# Design review: an 88-residue minibinder against FabZ

The target is FabZ, the 3-hydroxyacyl-[acyl-carrier-protein] dehydratase of bacterial fatty acid synthesis.

Target sequence: MSAGSSLKLPLEIEDIKAILPHRYPFLLVDRILEFEEDRRIVGLKNVTSNERYFIAGPGGVPILPASILTEAMAQAGAVLILAKPENRSRLIYFMGIDRVRYRRPVVAGDQVMLEGTVVRLRSKMGSLRGVARVDGKVVCEGQMTFALGDAPGA

Starting binder: GGRVLAFKVVDENGGPRVEKPRTPEEARLALNLLKIVLEYLGEDADPAAVQVARDLERDVDNLSEEQIDELVRALERAIRQFLREWNQ

This is the structural model for those sequences.
Amino acid sequence: MSAGSSLKLPLEIEDIKAILPHRYPFLLVDRILEFEEDRRIVGLKNVTSNERYFIAGPGGVPILPASILTEAMAQAGAVLILAKPENRSRLIYFMGIDRVRYRRPVVAGDQVMLEGTVVRLRSKMGSLRGVARVDGKVVCEGQMTFALGDAPGA
Amino acid sequence: GGRVLAFKVVDENGGPRVEKPRTPEEARLALNLLKIVLEYLGEDADPAAVQVARDLERDVDNLSEEQIDELVRALERAIRQFLREWNQ
Repeated sequence: MSAGSSLKLPLEIEDIKAILPHRYPFLLVDRILEFEEDRRIVGLKNVTSNERYFIAGPGGVPILPASILTEAMAQAGAVLILAKPENRSRLIYFMGIDRVRYRRPVVAGDQVMLEGTVVRLRSKMGSLRGVARVDGKVVCEGQMTFALGDAPGA
Repeated sequence: GGRVLAFKVVDENGGPRVEKPRTPEEARLALNLLKIVLEYLGEDADPAAVQVARDLERDVDNLSEEQIDELVRALERAIRQFLREWNQ
């Protein structure tokens, strides 16, 4: 059954946990708000005052590090890819993210929209354009390239 | 079944950088990725990288420090070649 056409949005955290193996404290995507199979996904990350990953930004203001933003974009992208039935038992490897731009700091109270769009898909490889936004403004962007491997015993 | 983001290659200055495996499980994942990338490259694959994958597969759970370094170098080279072709 195609996950995109039969999904009831938003996907809540338990739906995401059924697709991704990540758990506390490394599961960074709270909901999936939009899903278009083989084309596009929008996930949501809430940034609370309790983020364990904060670092000191300009003037000592706590900010979410760029590496956590790119990880969150990757997790949203992984939902798009792994929700497909043929990929449910596969391993996904993120081989890199390039042309990364960190445009604005992300702070406690922000809601980050994590958009992933397909650039290219092949049977075992693909690329996704990732864009993270707060209040409609881009805070982080890049292109993620991934591989899919068969699970042992498949 | 589980879905796994088990291994992440860090991009540095526009190219891939493979973090050194710290456990046998991480080494197995790195070798698995190497094989996936080499399969994609097919006959264009660097014969030296193919040989590394063959040599290390037999004892991936007990690789020496030198063998782990060899695996990392082979994987970085293979991914760099892949990305050049993929982005064309």

The site centres on a target strand running from Leu91 to Asp98, which includes Tyr93, Phe94 and Met95. Met125 and Thr145 extend this largely nonpolar surface, and Glu71, Arg120, Arg122, Lys124 and Asp150 add charges around it.

All structures and effects described here are model-based predictions, untested by experiment. Each step edits the parent sequence, meaning the best design so far.

## Step 1: Leu33→Lys

Leu33, in the binder's first helix, rests against target Tyr93 and Met95. Leu33→Lys yields a binder predicted to grip the target far less firmly than the parent sequence, and is dropped. The variant has no reliable docked structure, but burying a charge against nonpolar side chains is a likely cause.

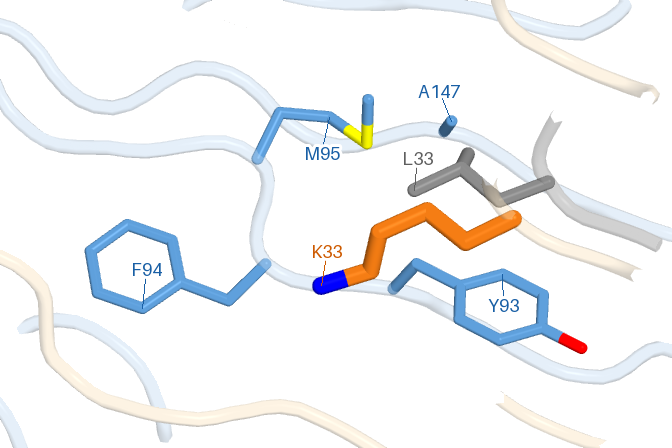
Leu33→Lys, with the old side chain gray, the new one orange, and target Tyr93, Phe94, Met95 and Ala147 blue. Here and below, any dashes link polar atoms that lie close in one sampled model; only those that persist from model to model count as bonds in the text.

## Step 2: Val9→Ser

Binder loop residue Val9 touches target Met95 and shares a backbone hydrogen bond with Phe94. The Val9→Ser variant's predicted binding roughly parallels that of the parent sequence, which is retained. Serine makes no lasting contact, and binder Lys8 loses its salt bridge to target Glu71. The contacts do not explain why these losses cost so little.

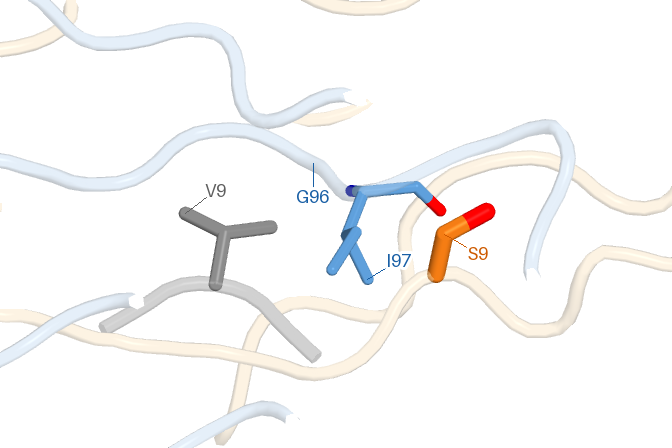
Val9→Ser near target Gly96 and Ile97, with the old binder overlaid on the new pose.

## Step 3: Phe7→Ile

Phe7, in the binder's first strand, lies against target Tyr93. Phe7→Ile is computed to be a probable wash, so phenylalanine stays. Isoleucine only grazes target Phe94, Met95 and Gly96, and the binder's Lys8 salt bridge disappears again. Neither the ring nor the bridge seems essential in this background.

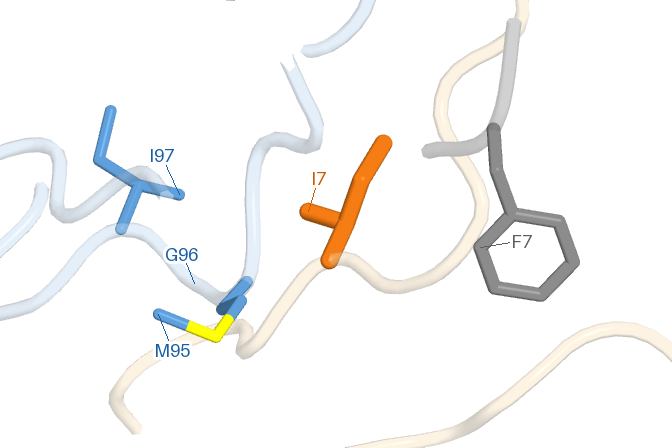
Phe7→Ile near target Met95, Gly96 and Ile97, with the old binder overlaid on the new pose.

## Step 4: Arg3→Gln and Trp86→His

Binder loop residue Arg3 hydrogen-bonds to the backbone of target Ala18 and Arg88, and touches Ile19, Leu82 and the like-charged Arg88. Trp86, in the binder's third helix, nestles among target Arg120, Arg122, Met125 and Gly126, with hydrogen bonds to Ser127 and, through its backbone, Arg120.

Introducing both edits sharply lowers predicted affinity, and neither is kept. The binder can no longer be placed with confidence. Losing tryptophan's broad ring is a plausible cause, but this step cannot separate the two edits.

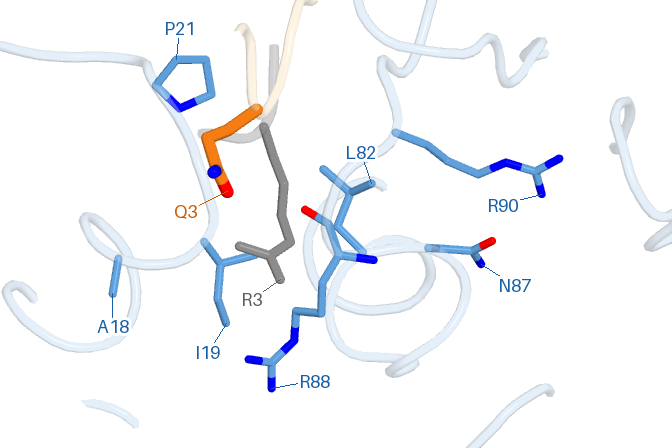
Arg3→Gln among target residues including Ala18, Ile19, Leu82 and Arg88.

## Step 5: Leu5→Lys and Asn32→Gln

Leu5, in the binder's first strand, contacts target His22, Ile92 and Phe94. Asn32, in its first helix, hydrogen-bonds to target Tyr93. If we introduce both edits, we see tighter predicted binding, and the pair enters the parent sequence.

Lys5 has no stable partner. Gln32 keeps the bond to target Tyr93, touches Gly149 and adds a hydrogen bond to the Asp150 backbone. The longer amide's reach may explain the gain, although neither edit is tested alone.

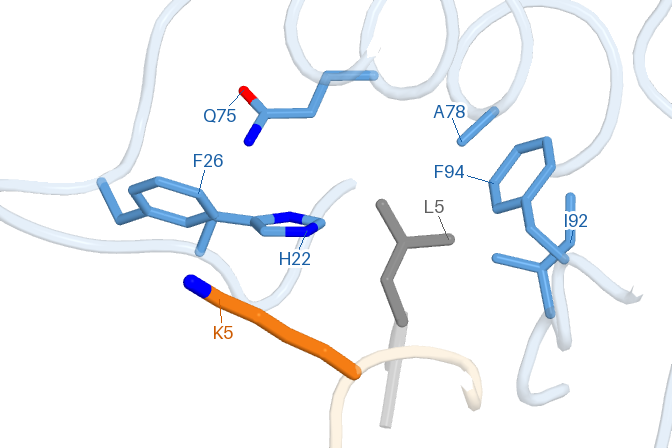
Leu5→Lys among target residues including His22, Ile92 and Phe94.

## Step 6: Gly15→Glu

Gly15 sits in a binder loop without lasting target contact. The prediction for Gly15→Glu: a better binder, which becomes the parent sequence.

Glutamate finds no partner either. Elsewhere, binder Lys5 now meets target Leu91, binder Ala6 meets target Pro21, and binder Phe7 pairs its backbone with target Ile92. Replacing a flexible glycine may help position the first strand indirectly.

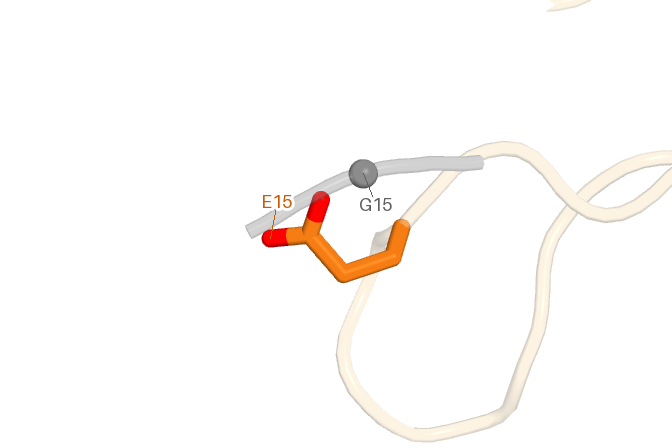
Gly15→Glu, with the old binder overlaid on the new pose and no target residue near enough to draw.

## Step 7: Leu29→His

Leu29, in the binder's first helix, touches target Leu91 and Pro152, and its backbone hydrogen-bonds to Tyr93. Leu29→His yields a binder expected to grip about as firmly as the parent sequence, so leucine stays. Histidine preserves these contacts and also leans on Tyr93, suggesting that either side chain fills the space adequately.

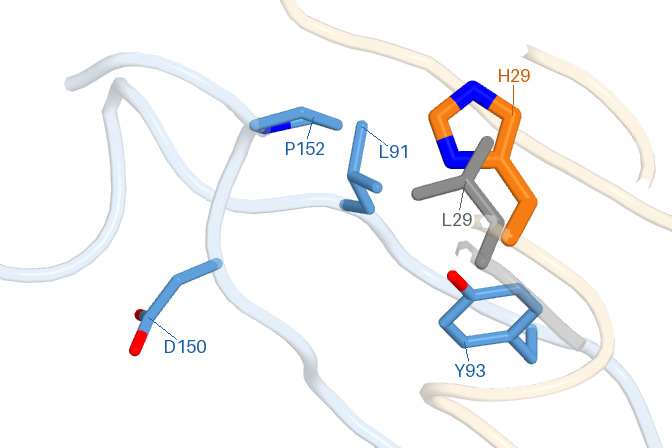
Leu29→His beside target Leu91, Tyr93, Asp150 and Pro152.

## Step 8: Lys8→Asn and Phe82→Val

Lys8, in the binder's first strand, forms the salt bridge with target Glu71. Phe82, in its third helix, covers target Met95, Met125 and Thr145. The double variant's modelled binding underperforms that of the parent sequence, and both edits are dropped.

Asn8 holds no contact, and Val82 reaches only target Met125. The binder shifts, trading the contacts gained in step 6 for backbone bonds from its Gly2 and Arg3 to target Ile19, Arg88 and Arg90. Reduced nonpolar coverage, the lost charge pair or both could be responsible.

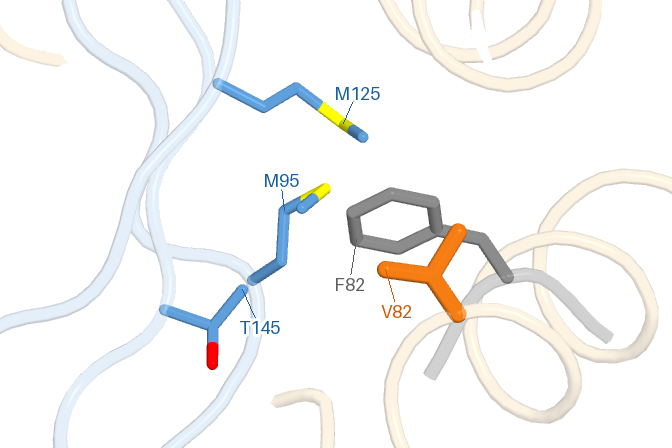
Phe82→Val beside target Met95, Met125 and Thr145.

## Step 9: Gln32→Glu

Binder Gln32 lies against target Gly149 and Asp150, hydrogen-bonding to Tyr93 and the Asp150 backbone. Gln32→Glu is predicted to be a large impairment, and is rejected.

Glutamate merely brushes target Tyr93, while binder Leu29 loses its hold on target Tyr93 and Pro152. With shape nearly unchanged, chemistry is the likely cause: a carboxylate cannot donate a hydrogen bond to a backbone carbonyl, and Asp150 may repel it.

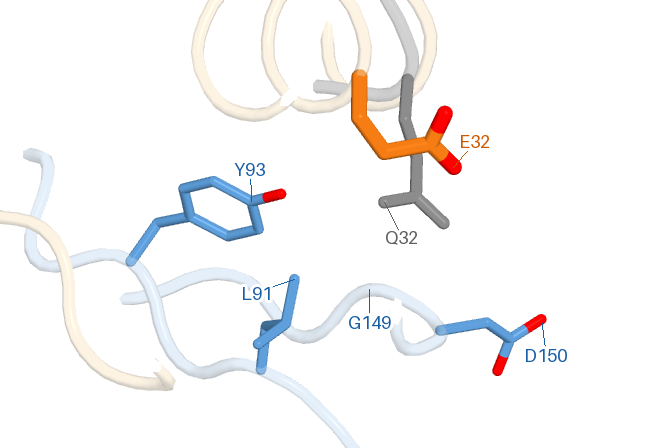
Gln32→Glu beside target Leu91, Tyr93, Gly149 and Asp150.

## Step 10: Gln32→Ser and Leu33→Gly

Binder Gln32 links target Tyr93 and Asp150, while neighbouring Leu33 covers target Tyr93 and Met95. Introducing serine and glycine here greatly lowers computed affinity, so the parent sequence stands.

Both new residues only skim Tyr93, although binder Ile36 now settles against it. Serine is probably too short to replace glutamine, and glycine removes packing and may weaken the helix. Their separate costs are unknown.

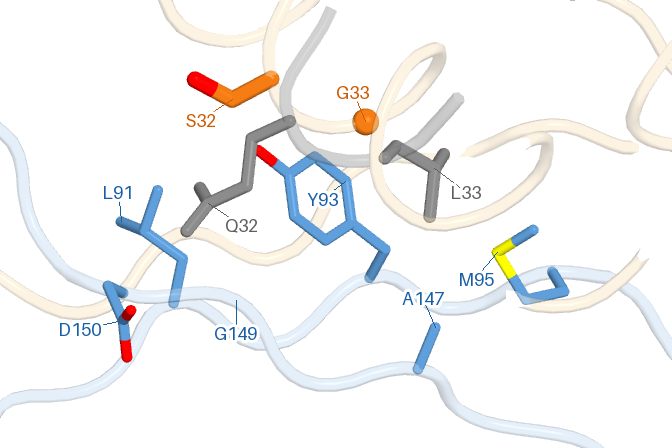
Gln32→Ser and Leu33→Gly among target residues including Tyr93, Met95 and Asp150.

## Step 11: Trp86→Gln

Binder Trp86 spans target Arg120, Arg122, Met125, Gly126 and Thr145, and hydrogen-bonds to Ser127 and Arg120. If we introduce Trp86→Gln, we see much looser predicted binding, so tryptophan stays.

Glutamine makes only glancing contact with target Arg99, Arg120 and Gln143, and binder Val9 loses its backbone bond to target Phe94. The large ring probably anchors the third helix in a way that a small, flexible amide cannot.

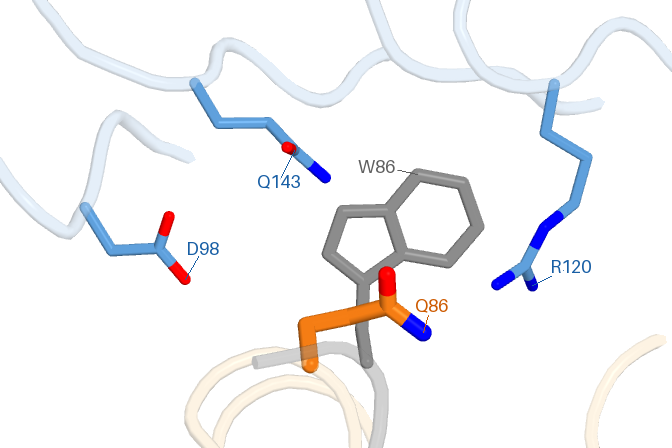
Trp86→Gln near target Asp98, Arg120 and Gln143, with the old binder overlaid on the new pose.

## Step 12: Lys8→Phe and Leu33→Phe

Binder Lys8 pairs with target Glu71, and binder Leu33 sits on target Tyr93 and Met95. The prediction for phenylalanine at both positions: a far worse binder, which is discarded.

No trustworthy arrangement of the complex emerges. A ring may crowd position 33, and it cannot form a salt bridge at position 8, but neither explanation is isolated.

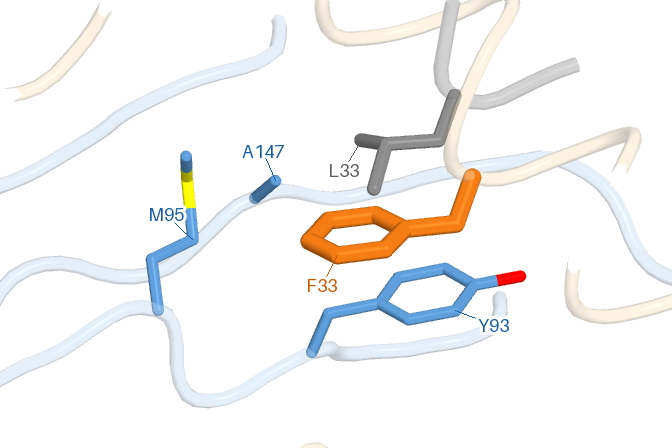
Leu33→Phe beside target Tyr93, Met95 and Ala147.

## Step 13: Val4→Gly

Val4, in the loop before the binder's first strand, only brushes target Pro21. Val4→Gly yields a binder predicted to grip more firmly, and it becomes the parent sequence.

Glycine lightly touches target Ile19, Pro21, Arg88 and Arg90, which hardly explains the gain. Its backbone freedom may let the adjoining strand settle with less strain.

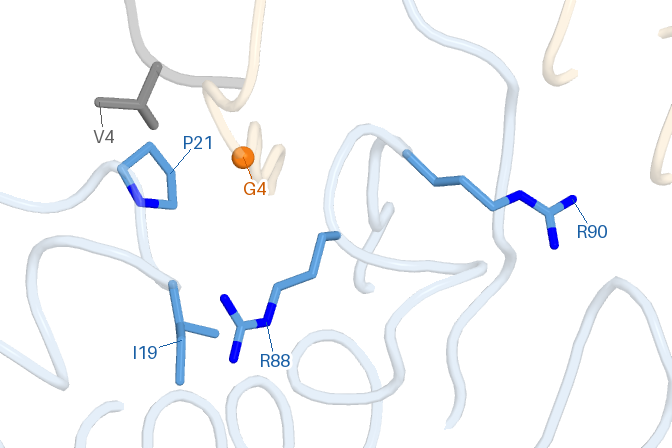
Val4→Gly near target Ile19, Pro21, Arg88 and Arg90, with the old binder overlaid on the new pose.

## Step 14: Lys8→Tyr and Glu12→Met

Binder Lys8 still pairs with target Glu71, while binder loop residue Glu12 grazes target Ser67. This variant's predicted binding falls far below that of the parent sequence, and neither edit is kept.

Tyr8 rests on target Phe94 and Met12 on target Val100, but binder Lys5 and Ala6 lose their contacts with target Leu91, Ile92 and Pro21. The new packing may pull the first strand out of place, with either edit contributing.

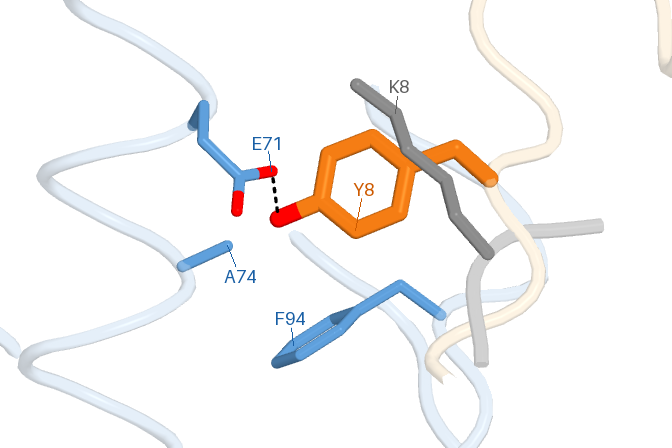
Lys8→Tyr beside target Glu71, Ala74 and Phe94.

## Step 15: Asp11→Val

Binder loop residue Asp11 makes faint contact with target Ile97. Asp11→Val is modelled as a large impairment, and is rejected.

Valine meets target Gly96, but binder Val9 and Val10 leave target Met95, and binder Phe7 leaves target Leu91. Binder Arg3 also approaches the like-charged target Arg23. Aspartate often stabilises turns, so it may support a loop shape that valine disfavours.

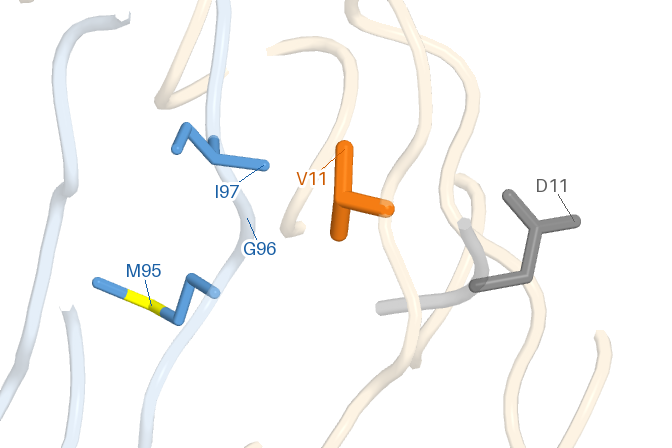
Asp11→Val beside target Met95, Gly96 and Ile97.

## Final design: Val4→Gly, Leu5→Lys, Gly15→Glu and Asn32→Gln

The best design comes from step 13 and is predicted to bind far better than the start, with a confidently modelled interface.

Final sequence: GGRGKAFKVVDENGEPRVEKPRTPEEARLALQLLKIVLEYLGEDADPAAVQVARDLERDVDNLSEEQIDELVRALERAIRQFLREWNQ

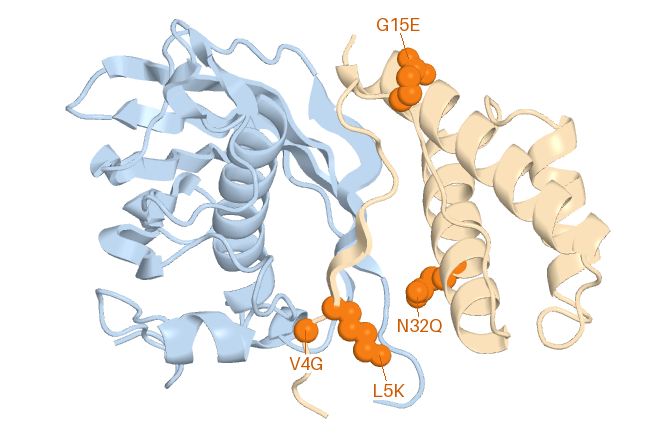
The final complex, with the target pale blue, the binder pale orange and side chains that differ from the start as orange spheres.

## What FabZ wants from a binder

The predictions favor a binder whose residues 5 to 9 pair backbone to backbone with target Ile92 and Phe94, while two helices cover the neighbouring surface. Single edits best support three binder side chains: a neutral Gln32 amide linking target Tyr93 to the Asp150 backbone, a nonpolar Leu33 against Tyr93, and a broad Trp86 ring by target Arg120 and Met125.

Binder Phe82 and Lys8 are sensible to keep, on weaker evidence. Both are edited only in pairs, and the Lys8 salt bridge twice vanishes without clear cost. Ile7, Ser9 and His29 are tolerated where tried.

Binder loops appear to matter even with little direct contact, since the predictions favor Gly4, Asp11 and Glu15. They argue against an acid at position 32, lysine at 33, a much smaller residue at 86, and new hydrophobic contacts that come at the expense of those along the first strand.